# Fitting a nanobody to a YerC/YecD protein

How does a binder grip a surface where many residues have little side chain to offer? This site, on a YerC/YecD family TrpR-related protein from Pseudomonadota, mixes charged and nonpolar helical patches with an alanine- and glycine-rich turn and a glycine-rich tail.

Target sequence: MLADDLAEAIALLRNAGDARALLADLCTPAEVHSLAERWQVAKLLDAGAMTYREIHDATGVSTTTIVRVARFLRQENNGGYRMLLDRVGGKL

Starting nanobody: QVQLQESGGGLVQPGGSLRLSCAASGSTYRILVMGWYRQPPGKQREWVATIFYSGTTYYADSVKGRFAISRDNAKNTVYLQMNDLKPEDTAVYYCNANVRGRNSWGQGTQVTVSS

Computed backbone of the complex, before any changes:
Amino acid sequence: MLADDLAEAIALLRNAGDARALLADLCTPAEVHSLAERWQVAKLLDAGAMTYREIHDATGVSTTTIVRVARFLRQENNGGYRMLLDRVGGKL
Amino acid sequence: QVQLQESGGGLVQPGGSLRLSCAASGSTYRILVMGWYRQPPGKQREWVATIFYSGTTYYADSVKGRFAISRDNAKNTVYLQMNDLKPEDTAVYYCNANVRGRNSWGQGTQVTVSS
Repeated sequence: MLADDLAEAIALLRNAGDARALLADLCTPAEVHSLAERWQVAKLLDAGAMTYREIHDATGVSTTTIVRVARFLRQENNGGYRMLLDRVGGKL
Repeated sequence: QVQLQESGGGLVQPGGSLRLSCAASGSTYRILVMGWYRQPPGKQREWVATIFYSGTTYYADSVKGRFAISRDNAKNTVYLQMNDLKPEDTAVYYCNANVRGRNSWGQGTQVTVSS
């Protein structure tokens, strides 16, 4: 599967510099921006203190995208957001 | 079980400045997102500003250019520098932190802007 082959390649990244370089080559600037926005929204949704409207006003991200991120964070079984949120917010 | 303590509120004339502080204690985890909210008299609580552990910030349109949020990660403390204050900024200001899905709120600090 093409997606599995890409996932194996991503698993070889060593640091943020490698990730930035890969994203710059793989994605248009708009695609990188969209991915970055979804990540910010995931953090804000997990924090749970802002309404969807407030998240929209803060980030400019559409309500449709915010709802989709919320579904993938809270309902879908992929676990990608939860795994990474837990790593970034790890123990002190 | 995160405890939040706000300080720095008070009475100030229009055009003045105040700096709010909020110290968080009791967390065994990094606090990814901290923020300031306010409740004006007779109105619902509204979002003011947010800061991520990384330093990324967001502001409500009504305060952009006048307020600056910052944090000291070593002290788990968030600050709100409020400049060019206006009567409509009068509110109880609340600090918020979320740790692993649990929201914590401070008890609030009163800011009154009046001539």

All structures and binding effects here are computed estimates, which only experiments could confirm. Numbering runs sequentially along each chain, not by an antibody scheme.

Initially, the nanobody's CDR1 loop follows the target's tail, CDR2 meets the helices around target Leu44 and Ala58, and CDR3 reaches target Ala47 and Asp86. Every mutation is in the nanobody, and each mutant is built from and compared with the incumbent, the best design so far.

## 1. Arg30Ile and Thr50Gln

Arg30 in CDR1 rests against target Gly89 and Leu92 and shares a backbone hydrogen bond with Gly90. Thr50 in CDR2 grazes target Leu44 and Met50. Predicted affinity falls sharply, and no reliable complex emerges. Branched isoleucine may fit the tail poorly, or glutamine may crowd a nonpolar patch.

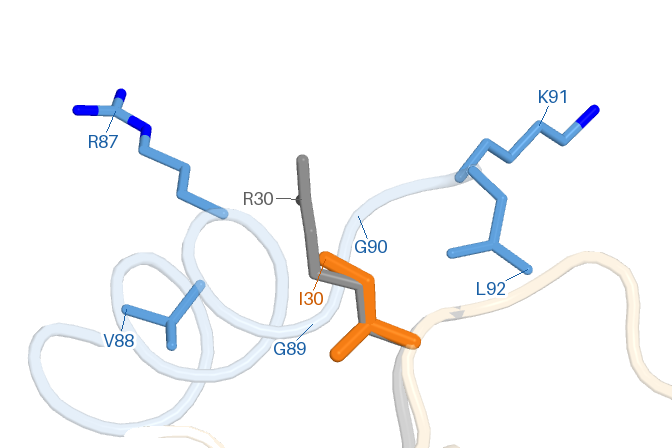
Arg30Ile, overlaid on the earlier pose beside target Gly89, Gly90 and Leu92, with the old side chain gray, the new one orange and target residues blue. Here and below, any dashes link polar atoms that lie close in one sampled model; a bond that most other predictions lack is treated as absent in the text.

## 2. Tyr29Ile and Phe52Val

Tyr29 in CDR1 lies against target Gly90 and Lys91, while Phe52 in CDR2 covers target Gln40, Lys43 and Leu44. The pair is computed to be unfavorable. Its binding geometry is uncertain, but both mutations trade a broad ring for a smaller, branched group that probably covers less surface.

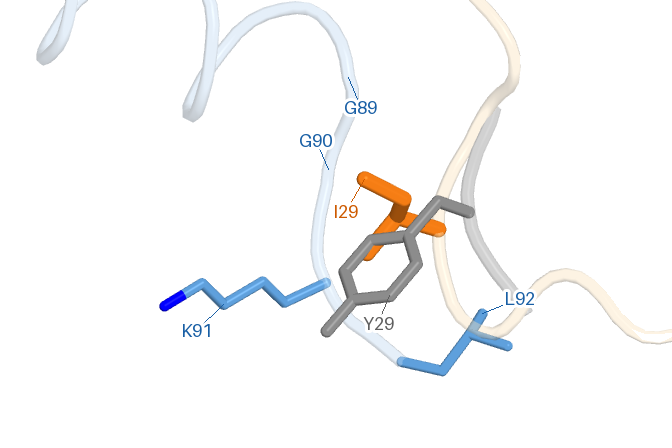
Tyr29Ile beside target Gly89 through Leu92.

## 3. Tyr29Ser and Asn96Leu

Tyr29 contacts target Gly90 and Lys91, and Asn96 in CDR3 just brushes target Ala49. The predicted effect is strongly negative, with no dependable placement of the nanobody. Serine cannot cover the tail as a ring does, though leucine could also be responsible.

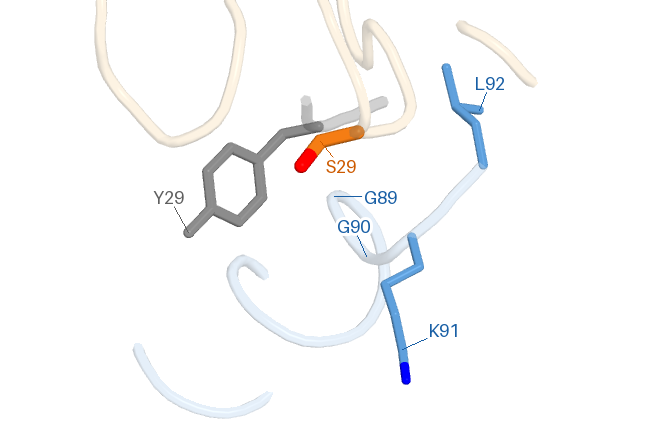
Tyr29Ser with target Gly90, Lys91 and their neighbors.

## 4. Tyr58Ser

Tyr58 in CDR2 leans on target Ala58 and Thr59. The mutation is predicted to be tolerated, without displacing the incumbent. Serine loses target Thr59 but still touches Ala58 and hydrogen-bonds to its backbone, while nanobody Val33 gains contact with target Lys43. These gains may offset the missing ring.

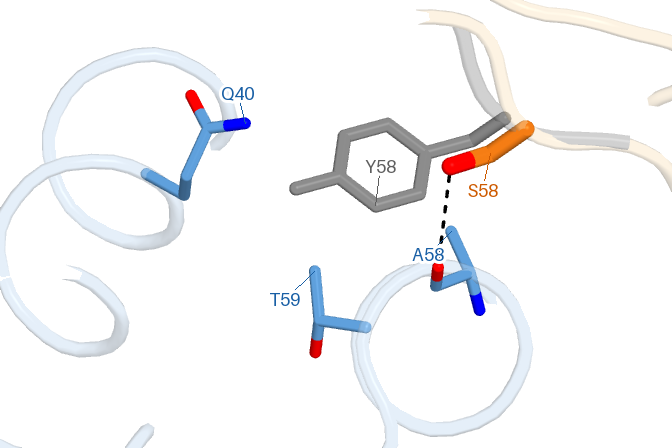
Tyr58Ser near target Gln40, Ala58 and Thr59.

## 5. Tyr29His

Here the ring against target Gly90 and Lys91 becomes an imidazole. Predicted affinity hardly moves, and the incumbent stays. Histidine keeps those contacts and adds target Gly89, suggesting that another flat ring can serve. Nanobody Arg100 loses its salt bridge to target Asp86 without an evident net cost.

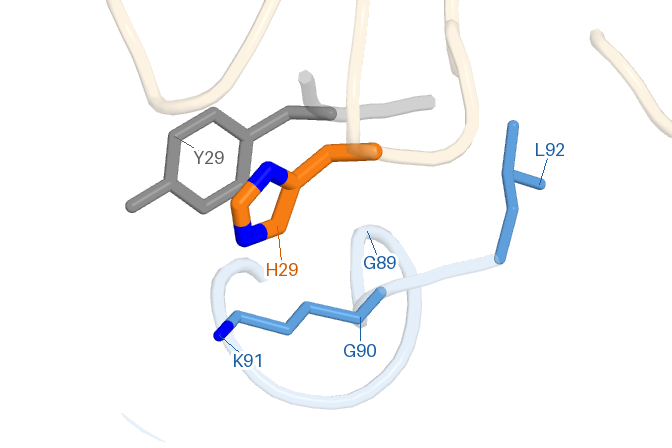
Tyr29His alongside target Gly89, Gly90 and Lys91.

## 6. Ser54Asp and Asn103Gln

Ser54 in CDR2 has no consistent target contact, and Asn103 in CDR3 hydrogen-bonds to the backbone of target Ala47. The modelled interaction gets stronger, making this mutant the incumbent.

The longer glutamine bonds to the backbones of both target Ala47 and Gly48, while aspartate brings a negative charge just within reach of target Lys43. Either could help, apparently outweighing a lost hydrogen bond between framework Tyr37 and target Ala49.

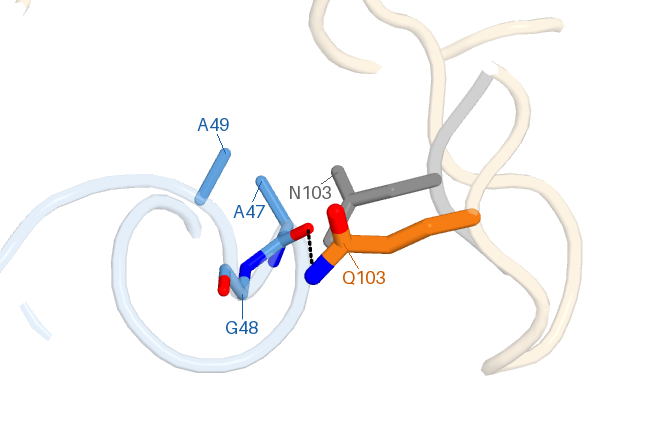
Asn103Gln at target Ala47, Gly48 and Ala49.

## 7. Thr56Ser and Arg100Thr

Thr56 in CDR2 skims target Gln40. Arg100 in CDR3 forms a salt bridge with target Asp86 and hydrogen-bonds to its backbone. Predicted affinity falls. Neither replacement keeps a stable target contact. Losing arginine's reach and charge is a plausible cause, although mutant 5 shed the salt bridge harmlessly and Thr56Ser may contribute.

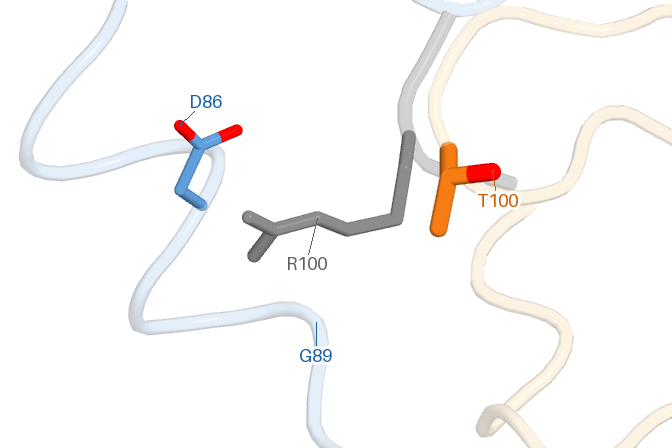
Arg100Thr near target Asp86 and Gly89.

## 8. Asp54Gln and Asn98Tyr

Asp54 lightly touches target Lys43. Asn98 in CDR3 sits against target Ala47 and hydrogen-bonds to the backbones of Asp46 and Ala47. This combination is predicted to be severely damaging, and it yields no trustworthy pose. Tyrosine may be too bulky so near the target backbone, though the lost charge is another candidate.

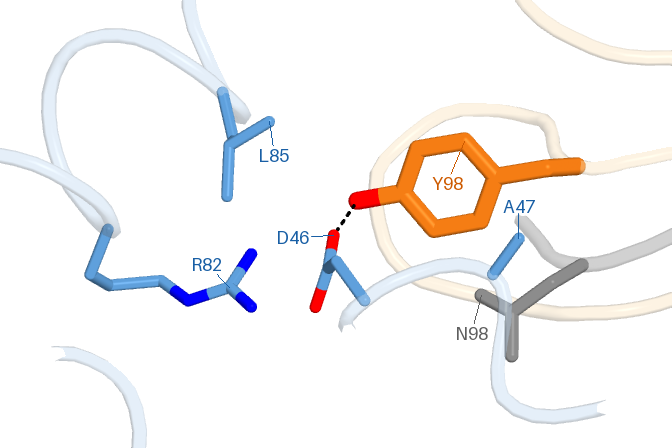
Asn98Tyr with target Asp46, Ala47, Arg82 and Leu85.

## 9. Tyr58Asp

In the incumbent, Tyr58 hydrogen-bonds to target Gln40 and contacts Ala58 and Thr59. The modelled interaction gets much weaker, leaving the pose unresolved. Since serine was tolerated, losing the ring is unlikely to be the whole explanation. A carboxylate probably pays heavily for shedding water beside target Leu44 and Ala58.

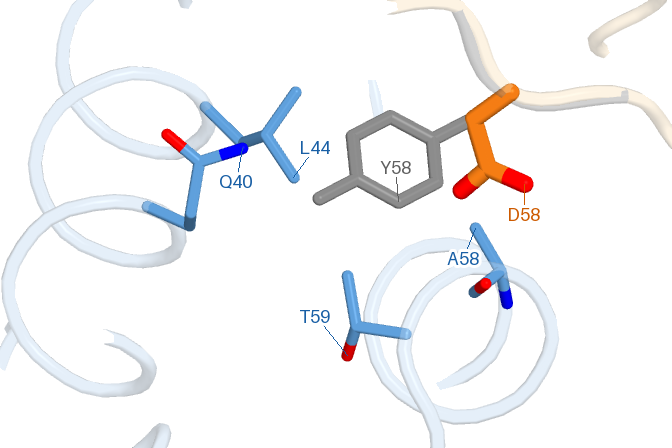
Tyr58Asp, overlaid on the earlier pose near target Gln40, Leu44, Ala58 and Thr59.

## 10. Asp54Gln

This mutation, made alone, removes the charge that grazes target Lys43. The predicted effect is neutral, so Asp54 stays. Glutamine finds no lasting contact, suggesting that this position matters little. That points to Asn98Tyr as the problem in mutant 8 and, less directly, to Asn103Gln as the benefit in mutant 6.

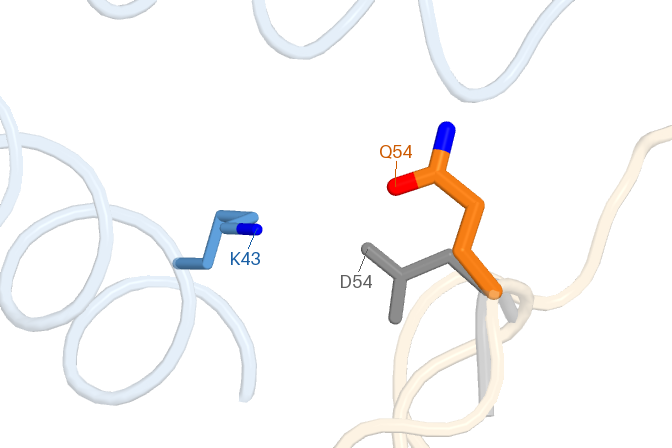
Asp54Gln near target Lys43.

## 11. Asn98Gly

Glycine removes the side chain that hydrogen-bonds to the backbones of target Asp46 and Ala47. The change is computed to be favorable and joins the incumbent.

Gly98 only brushes target Ala47, and nanobody Gln103 loses its bond to that residue. Meanwhile, nanobody Leu32 trades target Lys43 for Gly89, and Tyr58 settles against target Gln40. Extra room or flexibility may let the loops seat better, which would also fit tyrosine's poor showing.

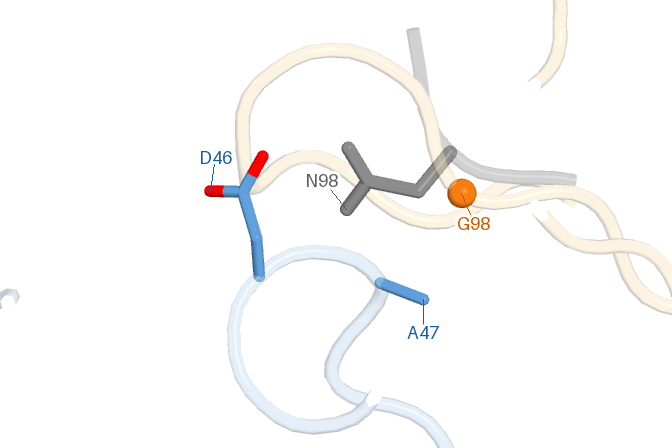
Asn98Gly beside target Asp46 and Ala47.

## 12. Thr28Ser and Gly98Gln

Thr28 in CDR1 shares a backbone hydrogen bond with target Leu92, and Gly98 has only a glancing contact with target Ala47. The predicted effect is negative. Yet serine preserves the backbone bond, and glutamine bonds to the backbones of target Asp46, Ala47 and Gly48. Those contacts don't explain the decline; renewed crowding at position 98 or threonine's lost methyl group might.

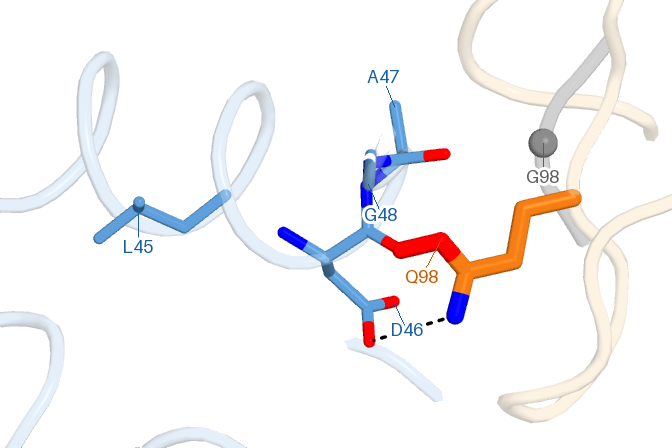
Gly98Gln next to target Leu45 through Gly48.

## 13. Tyr58Leu

Tyr58 now touches target Gln40, Ala58 and Thr59, with a hydrogen bond to Gln40. Predicted affinity rises, and Leu58 is carried forward.

Leucine gives up that bond and nestles between target Leu44 and Ala58. Nanobody Arg30 also gains contact with target Leu92, and Gln103 with target Ala47. A nonpolar patch would explain the whole series: it accepts tyrosine or serine, resists aspartate and prefers leucine.

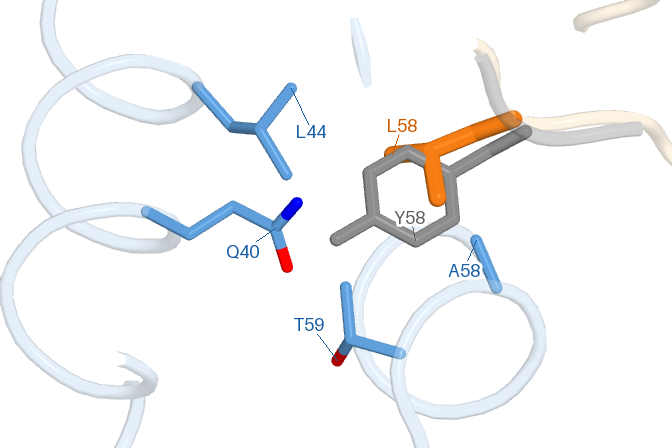
Tyr58Leu among target Gln40, Leu44, Ala58 and Thr59.

## 14. Gln103Tyr

Gln103 lies along target Ala47, Gly48 and Ala49, hydrogen-bonding to the backbone at Ala47 and Gly48. Tyrosine is predicted to be tolerated with no real gain, so glutamine remains. The ring rests on target Gly48 and Ala49 without those bonds. New contacts, including nanobody Asn96 with target Ala49, may compensate for this and for Arg100 nearing the like-charged target Arg82.

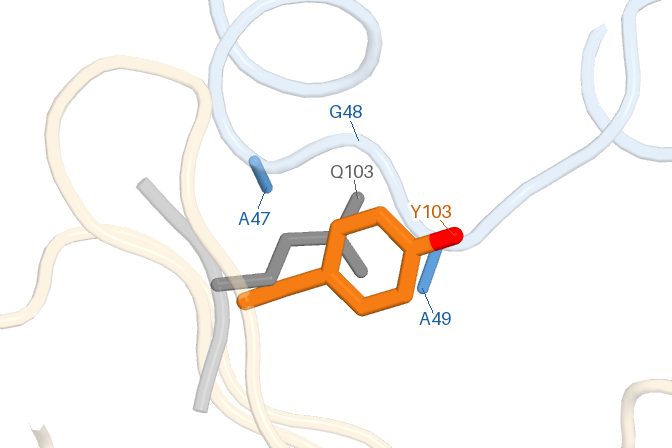
Gln103Tyr beside target Ala47, Gly48 and Ala49.

## 15. Thr28Ile and Gln103Ser

Thr28 holds target Leu92 through a backbone hydrogen bond, while Gln103 spans the target's Ala47–Ala49 turn. Together the mutations are predicted to be advantageous, and both enter the incumbent.

Isoleucine keeps the backbone bond and adds contact with target Lys91, plausibly along its hydrocarbon stem. Serine still bonds to the backbone of target Ala47, and nanobody Asn96 now meets target Ala49. The two contributions cannot be separated.

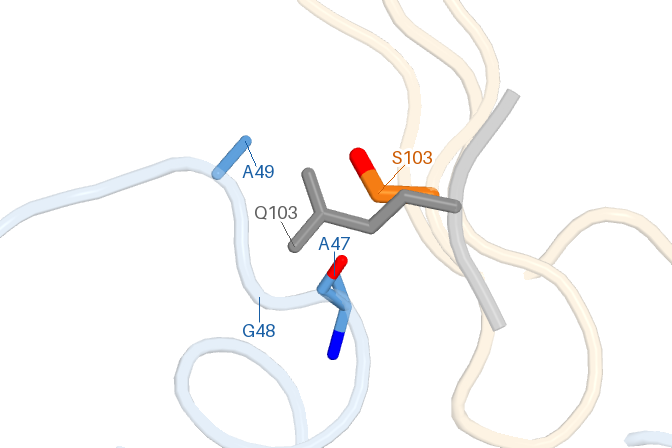
Gln103Ser at the target's Ala47–Ala49 turn.

## 16. Tyr29Phe and Val33Ala

Tyr29 covers target Gly90 and Lys91, and Val33 in CDR1 fits against target Lys43 and Ala47. Predicted affinity drops steeply. Phenylalanine preserves tyrosine's contacts, whereas alanine loses target Lys43 and scarcely reaches Ala47. A gap left by valine's methyl groups is therefore the likelier cause, though neither mutation is isolated.

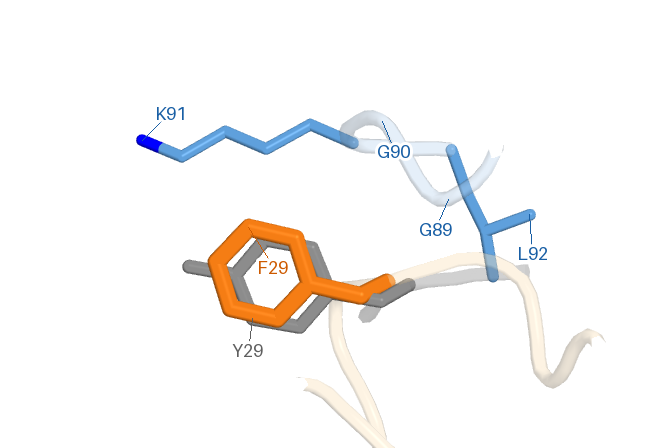
Tyr29Phe against target Gly89 through Leu92.

## 17. Val33Thr and Phe52Leu

Val33 and Phe52 both touch target Lys43, with valine also meeting Ala47 and phenylalanine meeting Gln40 and Leu44. The pair is computed to be highly unfavorable.

Threonine retains only target Ala47, and leucine only target Leu44. The pose shifts: nanobody Ile31 engages the tail, while Ile28, Tyr29 and Arg30 each lose a hold on it. Weaker nonpolar packing around target Lys43 may unseat the whole nanobody.

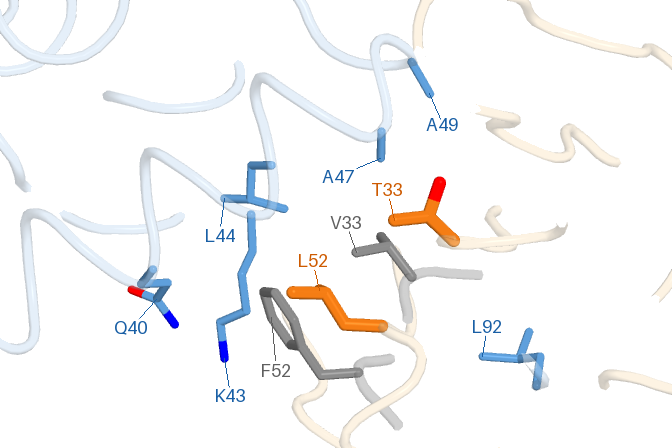
Phe52Leu and Val33Thr with target Gln40, Lys43, Leu44 and Ala47.

## 18. Val33Ser and Asn96Gln

Val33 abuts target Lys43 and Ala47, and Asn96 touches target Ala49. The modelled interaction gets far weaker. Glutamine keeps its contact and adds a hydrogen bond to the backbone of target Ala47, but serine only grazes that residue. The same CDR1 contacts with the tail disappear, again suggesting that valine's nonpolar bulk helps position the loop.

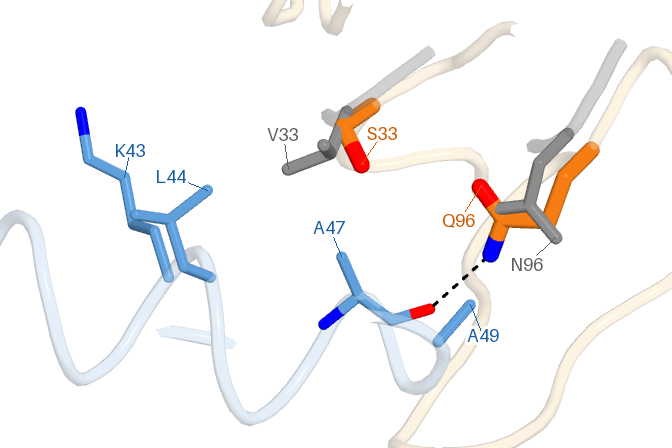
Asn96Gln and Val33Ser near target Lys43, Leu44, Ala47 and Ala49.

## 19. Tyr29Trp and Gly101Met

Tyr29 rests on target Gly90 and Lys91, while the backbone of Gly101 in CDR3 hydrogen-bonds to target Asp46. The mutant is predicted to be damaging.

Tryptophan additionally reaches target Asp86, and methionine touches target Asp46 and Leu73. However, nanobody Asn96 leaves target Ala49, and Arg100 exchanges its packing against target Asp86 for Arg82. The added bulk may displace CDR3, though a similar approach to target Arg82 was tolerated in mutant 14.

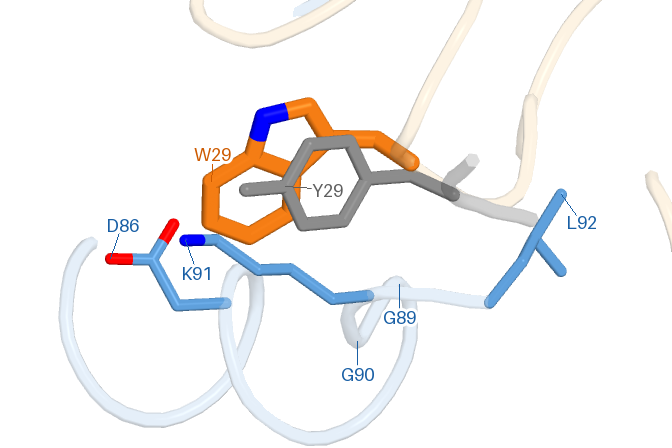
Tyr29Trp with target Asp86 and Gly89 through Leu92.

## What the predictions favor

The best design is mutant 15, which carries Thr28Ile, Ser54Asp, Tyr58Leu, Asn98Gly and Asn103Ser relative to the start. Its interface is modelled with confidence, and its predicted binding is far stronger.

Final nanobody: QVQLQESGGGLVQPGGSLRLSCAASGSIYRILVMGWYRQPPGKQREWVATIFYDGTTLYADSVKGRFAISRDNAKNTVYLQMNDLKPEDTAVYYCNAGVRGRSSWGQGTQVTVSS

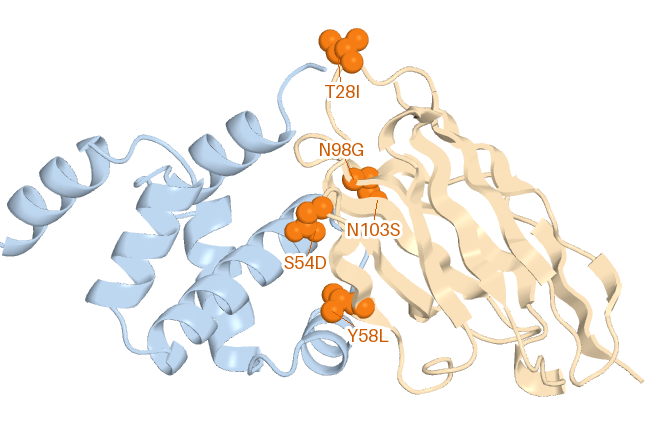
The final complex, with the target pale blue, the nanobody pale orange and side chains that differ from the start as orange spheres.

The predictions favor nonpolar cover for the target's helices: Val33 against target Lys43 and Ala47, Phe52 over target Gln40, Lys43 and Leu44, and Leu58 between target Leu44 and Ala58. Framework Tyr37, Trp47 and Trp105, never mutated, cover the area around target Ala49 and Met50.

Along the target's tail, the favored arrangement has backbone hydrogen bonds from Ile28 and Arg30, with a flat ring at position 29. CDR3 does best with glycine at 98, a small hydrogen-bonding residue at 103, although that position is permissive, and Arg100 facing target Asp86. Position 54 appears to matter little.

The choices to avoid are a negative charge at 58 and, on evidence from paired mutations, bulk at 98 or 101, a smaller or more polar residue at 33, and loss of the rings at 29 and 52. In these models, a close fit seems to count for more than additional hydrogen bonds.